The target is dihydroneopterin aldolase from Pseudomonadota.

Target sequence: MDIIFLREVRADTVIGVYDWERKAAQTIEIDLEIGIPSDTPCHSDDIGDTIHYGVVVERLRQSLEEQHFLLLEALAEHIAQMVREEFGAPWVRVAVTKLGILPGVKRVGVQIERGHRPN

Starting minibinder sequence: GEERIERMKEVLARFARENDGSLSEDGTRMTVGNYRFKAEDPEELYELAYDFFENDPLYKDPFQEALSR

Structure prediction before any mutation:
């Protein structure tokens, strides 16, 4: 199973369990790996045979503006569900990272995997 | 009054400039680092920012310093 990857995608959202941290939106970083159902696009050179990663990014940013989460785990689950359900991906890996939120800790995040892993 | 509101805006504008950000002219939008604030009026924005930066581990000390000037 071939994979489309998107790395260091920046998106704005409200995320966090504390009332004070929900007073601002923050930029988060998202890494996606998206399984492609077949190798057909490698031979057909037809966008209709693959997943349109530009539309994925647009939908991802839009969805995070429309819905806010308390936990990074729930936010990551939402992204995985959206990509699998709206784009028909058989497998995804999602990492969501908060940037520079703790002294001495530059990155804090969660990584999840959903669906049938490609070999 | 209006004098207090202008002082609030001045403090936030200086703090934002010192921390990779800016405050809008009408005082209803602010960026600081990776954070963005939006409010209906400058007093609400100040309240949101105060609550946030009083508790944020990275900006708490710089914010207290900005308030003291």
């Amino acid at each position: 199973m071939d994979i489309i990857f998107l790395r260091e995608v920046r998106a704005d959202t409200v995320i966090g369990v504390y009332d004070w941290e929900r007073k601002a939106a923050q930029t988060i970083e998202i890494d996606l790996e998206i399984g492609i159902p077949s190798d057909t696009p490698c031979h057909s050179d037809d966008i209709g045979d693959t997943i349109h990663y530009g539309v994925v990014v647009e939908r991802l940013r839009q969805s995070l503006e429309e819905q806010h989460f308390l936990l990074l785990e729930a936010l990551a689950e939402h992204i995985a569900q959206m990509v699998r359900e709206e784009f028909g991906a058989p497998w995804v890996r999602v990492a969501v990272t908060k940037l520079g939120i703790l002294p001495g800790v530059k990155r804090v995040g969660v990584q999840i995997e959903r669906g049938h892993r490609p070999n | 009054g209006e004098e207090r509101i202008e002082r609030m805006k001045e403090v936030l504008a200086r703090f934002a400039r010192e921390n990779d950000g800016s405050l809008s002219e009408d005082g209803t939008r602010m960026t600081v680092g990776n954070y963005r604030f939006k409010a209906e009026d400058p007093e609400e924005l100040y309240e949101l920012a105060y609550d946030f930066f009083e508790n944020d581990p990275l900006y708490k000390d710089p914010f207290q310093e900005a308030l003291s000037r």

All structures and binding effects described here come from computation rather than measurement.

## Design 1: position 55

What happens when the binder's second helix takes N to H at position 55? The mutation is predicted to be tolerated. Either side chain rests against target W20, so the ring adds no new partner, while binder R36 loses a hydrogen bond to target T27. The starting design remains the parent sequence.

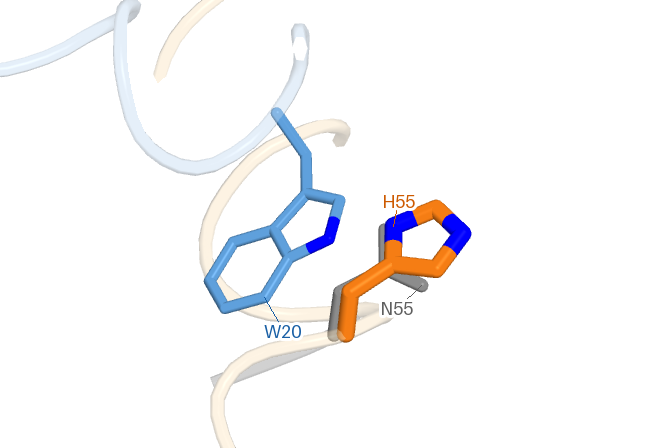
N to H at binder position 55 beside target W20, with the old side chain gray, the new one orange and target residues blue. Throughout, dashed lines are the polar contacts of just the one model drawn; the description keeps to bonds found in a majority of the models.

## Design 2: positions 37 and 58

How does the binder respond to F to L at position 37 with L to A at position 58? The pair is predicted to be severely damaging. In the parent sequence, F37 on the third strand lies against target K23 and A24, and loop residue L58 against target P103. With both shortened, no reliable complex emerges. Lost hydrophobic surface is a plausible cause, but neither mutation can be singled out.

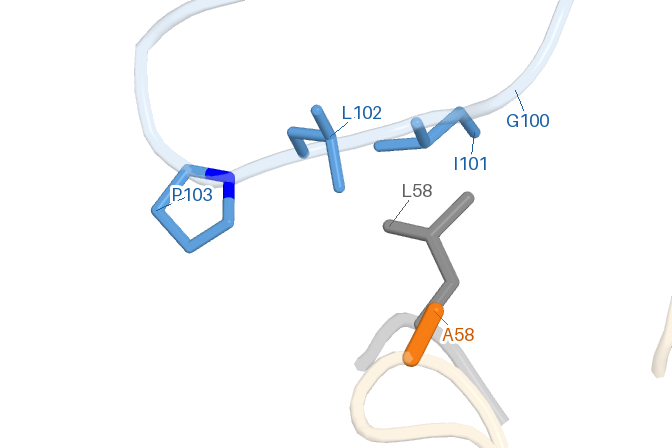
L to A at binder position 58, with target G100, I101, L102 and P103.

## Design 3: position 51

What does D to E at position 51 do in the second helix? It is predicted to be advantageous. D51 only grazes target W20 and K23, whereas E51 settles against both. The extra methylene probably supplies the reach, with the charge unchanged. This design becomes the parent sequence.

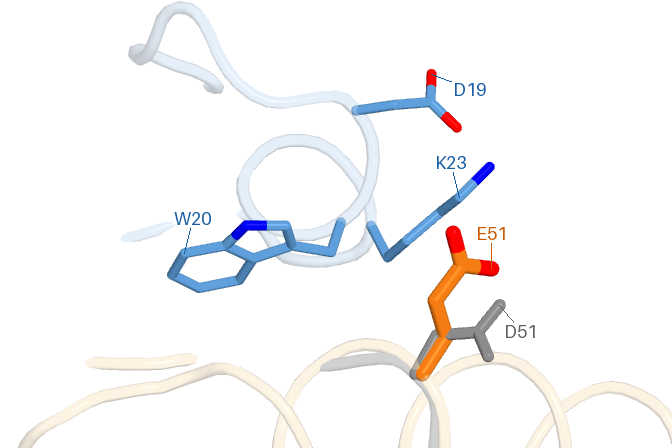
D to E at binder position 51, with target D19, W20 and K23.

## Design 4: position 51

And what of E to Q at position 51? The prediction is that it is tolerated. Q51 stays against target K23 but leaves W20, while binder F52 picks up K23. An uncharged side chain of the same length serves about as well, suggesting that the charge is not essential. E51 stays.

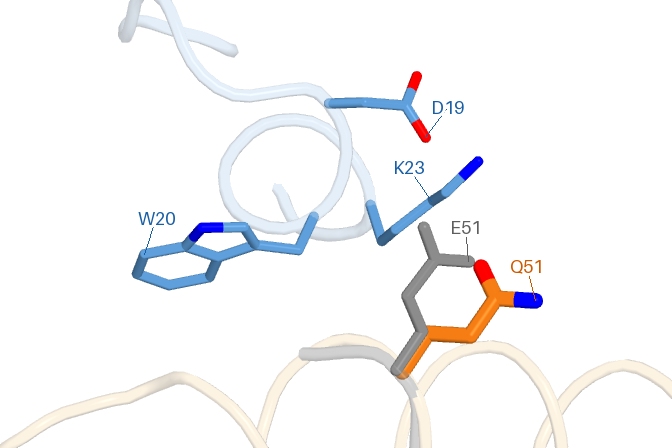
E to Q at binder position 51, with target D19, W20 and K23.

## Design 5: positions 35, 36, 37 and 51

What follows from Y to R at position 35, R to K at position 36, F to N at position 37 and E to V at position 51? Together they are predicted to be highly damaging, and the binder's placement becomes uncertain. In the parent sequence, Y35 covers target A24 and Q26, while R36 forms a salt bridge with target D12, a backbone hydrogen bond with A25 and a hydrogen bond to T27. Rewriting this strand, F37 included, while shortening residue 51 probably disturbs too much at once.

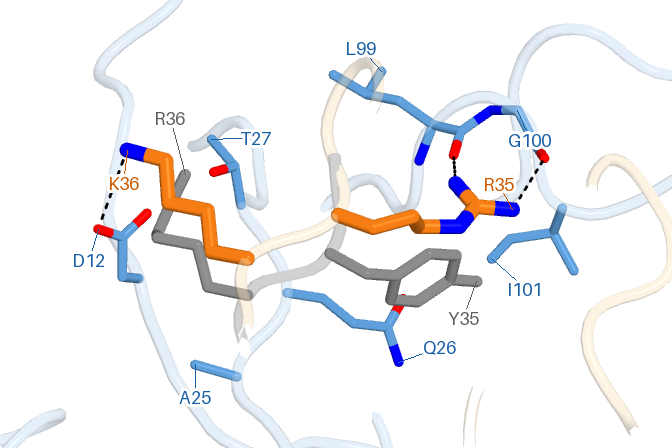
R to K at binder position 36 and Y to R at position 35, with target residues including D12, A25, Q26 and T27.

## Design 6: positions 34, 35, 52 and 55

How does a design fare with N to Q at position 34, Y to S at position 35, F to Y at position 52 and N to F at position 55? This set is predicted to be very damaging, with no dependable binding mode. Binder N34 normally pairs its backbone with target T27, and F52 nestles among target W20, E21 and A24. Strand and helix contacts are altered together, so the cause cannot be localized.

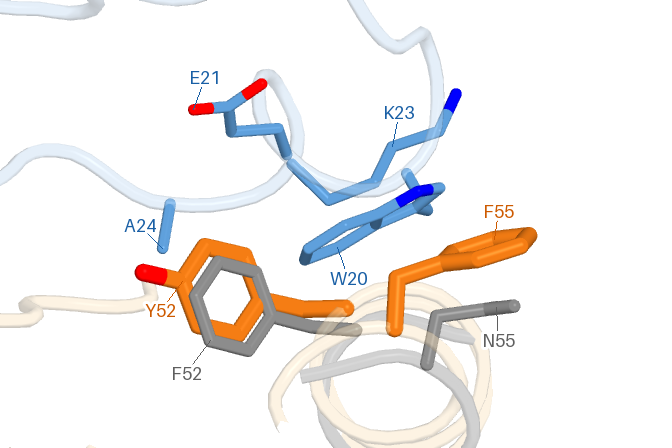
F to Y at binder position 52 and N to F at position 55, laid onto the earlier design's pose beside target W20, E21, K23 and A24.

## Design 7: positions 36, 48, 51 and 55

What comes of R to E at position 36, L to M at position 48, E to D at position 51 and N to T at position 55? Severe damage is predicted, and the complex cannot be modelled reliably. E36 would put a negative charge where R36 pairs with target D12, which may be repulsive. The other mutations alter the helix face lying against target W20 and K23 and could also contribute.

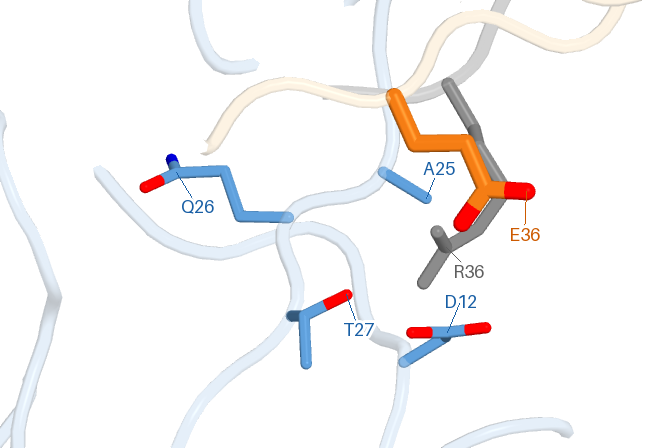
R to E at binder position 36, with target D12, A25, Q26 and T27.

## Design 8: position 56

What is the effect of D to V at position 56, in the loop after the second helix? It is predicted to be strongly damaging, leaving no trustworthy pose. Binder D56 only brushes target W20, so contacts do not explain this. A small polar residue may help shape the turn out of the helix in a way that branched, nonpolar valine cannot.

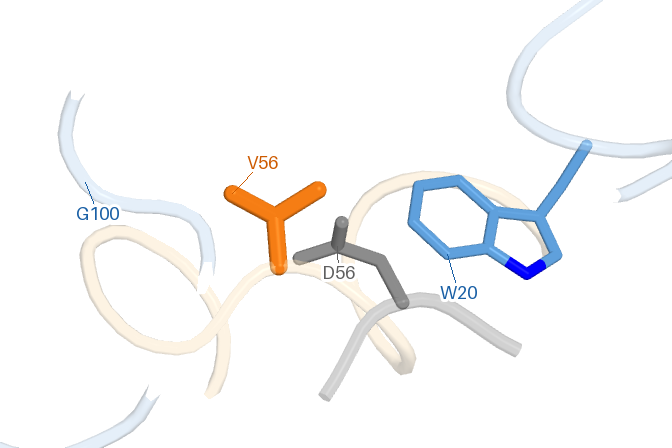
D to V at binder position 56, with target W20 and G100.

## Design 9: positions 55 and 62

What if N to H at position 55 accompanies P to K at position 62? The combination is predicted to be advantageous. H55 keeps the contact with target W20, and residue 62, in the third helix, has no lasting target contact either way. Binder F52 gains target K23, while Y35 loses A24 and E51 loses W20. These shifts offer no clear explanation. H55 alone was neutral in an earlier background, so removing the proline may help indirectly, but that mutation is never tested alone. Both enter the parent sequence.

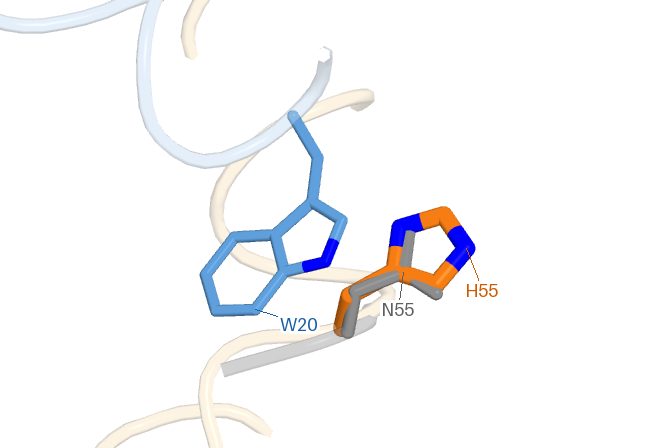
N to H at binder position 55, with target W20.

## Design 10: positions 52 and 56

How do F to I at position 52 and D to Y at position 56 play out? They are predicted to be very damaging. I52 retains target K23 and A24 but gives up W20 and E21. Y56 touches target W20 and I101 and hydrogen-bonds to the G100 backbone. Binder N34 also gains target L99, while P57 loses P103. The new contacts apparently cannot offset a missing ring at 52, a disturbed loop, or both.

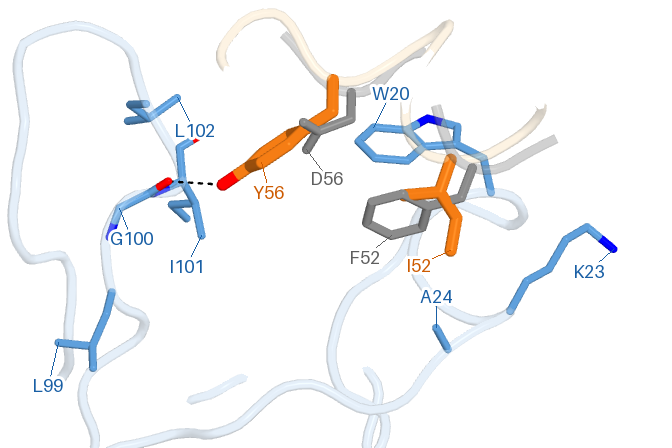
F to I at binder position 52 and D to Y at position 56, with target residues including W20, K23, A24, G100 and I101.

## Design 11: position 48

What does the second helix make of L to E at position 48? The mutation is predicted to be tolerated. E48 lies against target K23 as leucine does, without forming a salt bridge. Binder N34 gains a hydrogen bond to the target T27 backbone, Y35 regains A24 and E51 regains W20, but R36 packs less against D12. The parent sequence keeps L48.

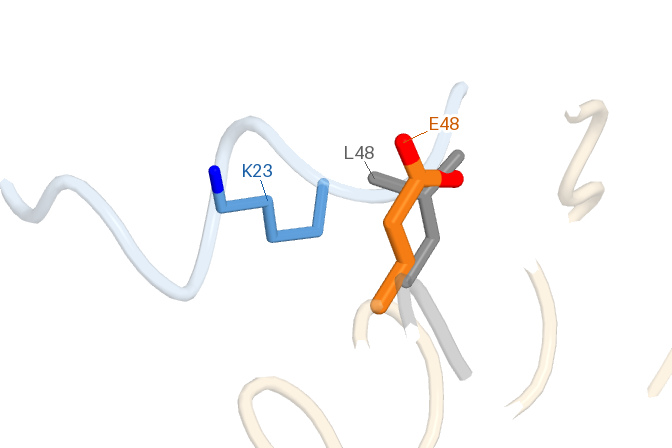
L to E at binder position 48, with target K23.

## Design 12: position 58

Where does L to F at position 58 lead? This loop mutation is predicted to be highly damaging. L58 sits on target P103, but the larger F58 hardly reaches it. Binder F52 also loses target K23, though Y35 regains A24. A rigid ring probably fits this target loop less well than an aliphatic chain.

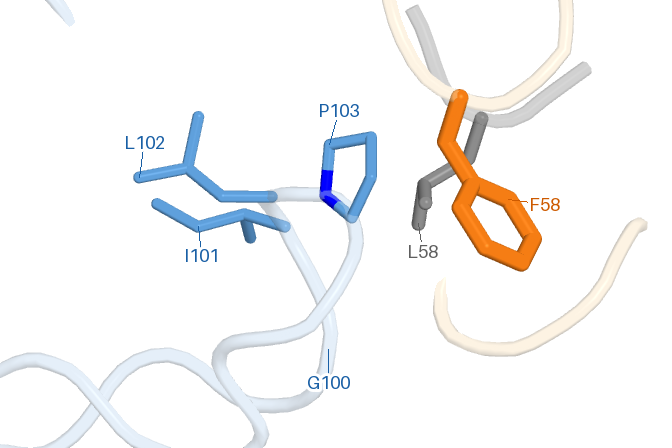
L to F at binder position 58, with target G100, I101, L102 and P103.

## Design 13: position 48

What about L to K at position 48? The prediction is that it is advantageous. K48 lies against target K23 despite their like charges, presumably through its hydrocarbon stem. Binder N34, Y35 and E51 make the same gains as with E48, this time without R36 losing contact with target D12. That difference may matter, since charge pairing with K23 cannot explain the result. K48 joins the parent sequence.

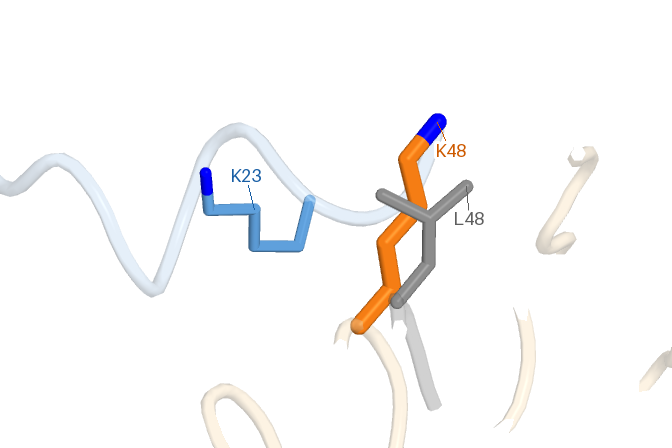
L to K at binder position 48, with target K23.

## Design 14: positions 36 and 51

What results from R to Q at position 36 with E to D at position 51? The pair is predicted to be tolerated. Q36 loses the salt bridge to target D12 but keeps the hydrogen bonds to A25 and T27 and leans on A25. D51 still touches target K23, but loses W20 and the salt bridge that E51 now makes with K23. Binder N34 also drops its added hydrogen bond to T27. The salt bridges thus seem dispensable here, and the benefit of E51 may depend on its background. The parent sequence is unchanged.

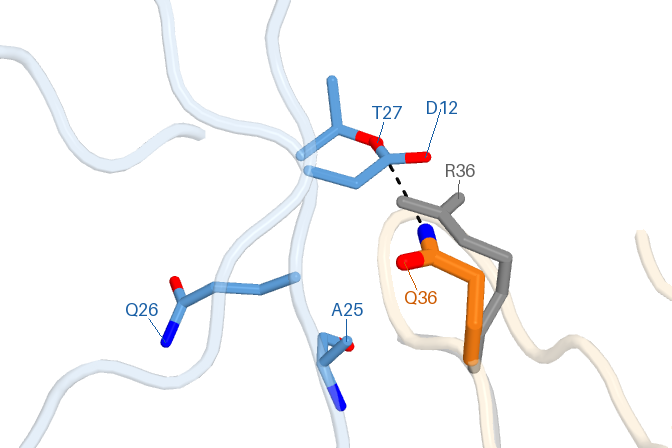
R to Q at binder position 36, with target D12, A25, Q26 and T27.

## Design 15: position 58

How does L to M at position 58 compare? It is predicted to be tolerated. In the current parent sequence, L58 only skims target G100, I101 and P103, whereas flexible M58 lies along all of these and L102. The broader contact brings no clear gain, and L58 stays.

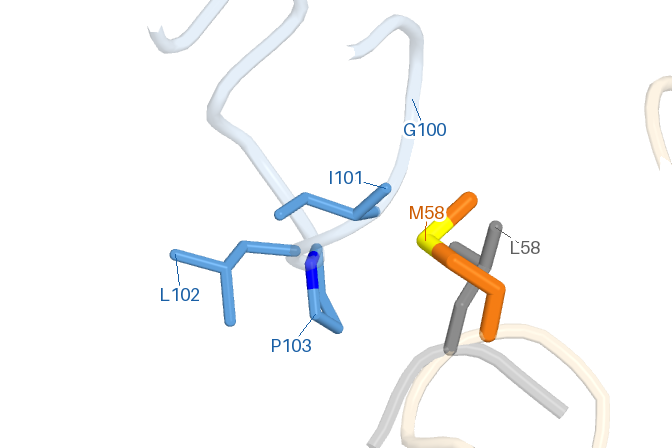
L to M at binder position 58, with target G100, I101, L102 and P103.

## Design 16: position 52

What does F to Y at position 52 change? The mutation is predicted to be damaging. Y52 keeps target W20, E21 and A24 but loses K23, and binder N34 loosens its hold on target T27. The added hydroxyl may be awkward to accommodate, nudging the binder out of place. F52 is retained.

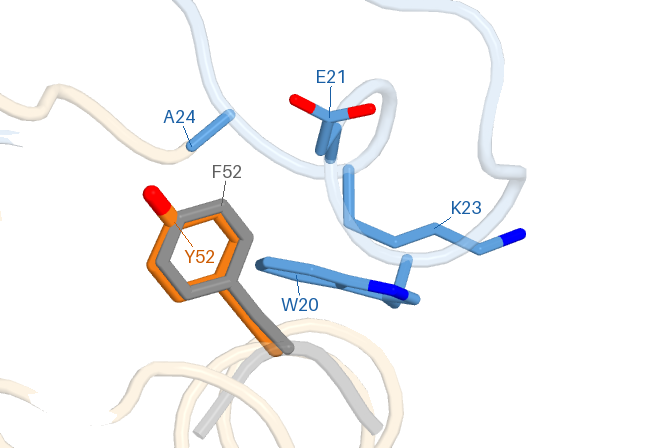
F to Y at binder position 52, with target W20, E21, K23 and A24.

## Design 17: position 37

What happens with F to Q at position 37? Severe damage is predicted, with no convincing complex. The binder's ring covers target A24 and the stem of K23, a nonpolar patch that an amide probably suits poorly. It may also support the binder's own fold. This lone mutation shows that a change at 37 can be enough to upset the modelled interface.

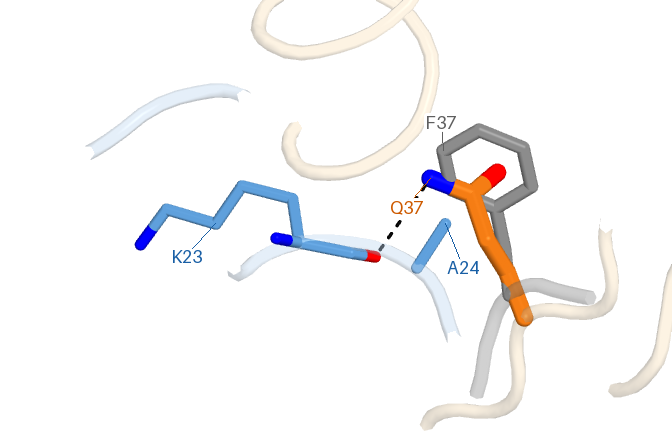
F to Q at binder position 37, with target K23 and A24.

## Design 18: positions 52 and 57

How does the binder take F to R at position 52 with P to K at position 57? Together they are predicted to be strongly damaging. R52 keeps only target W20, abandoning E21, K23 and A24, while K57 touches target P103 as proline does. Binder E51 loses W20 and N34 loses a hydrogen bond to T27, though R36 gains packing on A25. The missing ring is a likely cause, but removing proline could also loosen the loop.

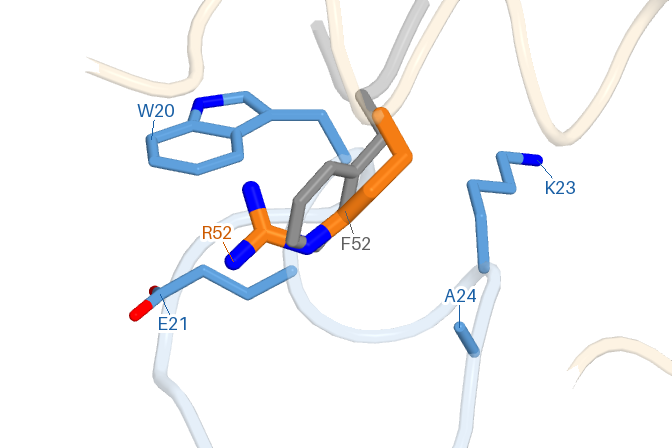
F to R at binder position 52, with target W20, E21, K23 and A24.

## Design 19: positions 34, 35, 56 and 58

What is the outcome of N to H at position 34, Y to L at position 35, D to S at position 56 and L to M at position 58? The set is predicted to be advantageous. H34 keeps the backbone pairing with target T27 and trades its other T27 contacts for L99. L35 holds target Q26 but releases A24, and binder R36 settles onto A25. S56, still small and polar, only grazes target W20, while M58 spreads over G100 to P103. Broader coverage from L99 to P103 may help, but M58 alone was neutral and no single mutation can take the credit. All four are kept.

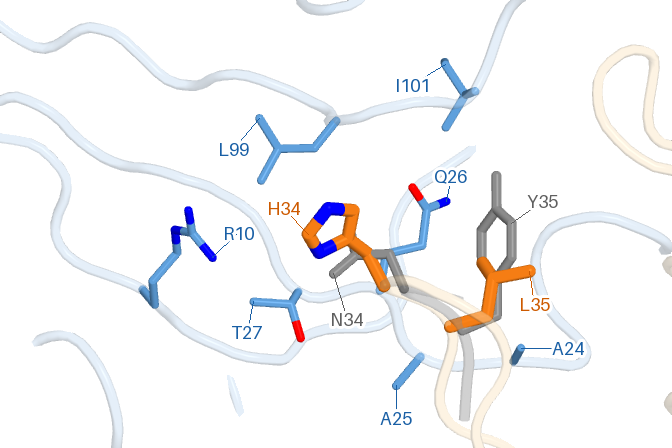
N to H at binder position 34 and Y to L at position 35, with target residues including A24, Q26, T27 and L99.

## What the target asks of a binder

Design 19 is the best overall, with a confidently modelled interface and far better predicted binding than the start.

Final sequence: GEERIERMKEVLARFARENDGSLSEDGTRMTVGHLRFKAEDPEELYEKAYEFFEHSPMYKDKFQEALSR

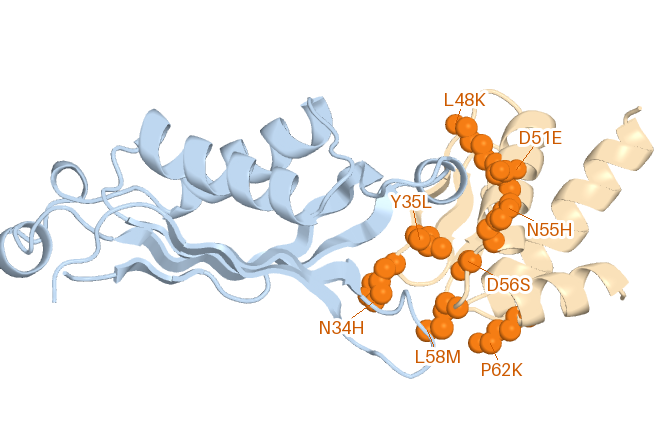
The whole final complex, with the target pale blue, the binder pale orange and side chains that differ from the start as orange spheres.

The predictions favor a binder whose residues 34 and 36 pair their backbones with target T27 and A25. N or H fits at 34 and Y or L at 35. At 36, R can reach target D12, though Q is accepted alongside D51.

Phenylalanine is favored at both 37 and 52, against the target's stretch from W20 to A24. Every design replacing either ring fares worse, including the single mutations to Q37 and Y52. Around target W20 and K23, the predictions favor K at 48, E or Q at 51, and H or N at 55.

In the following loop, they favor a small polar D or S at 56 and an aliphatic L or M at 58, facing target G100 to P103, with proline retained at 57. V56 and F58 are best avoided, and extra contacts alone are no guarantee of stronger predicted binding.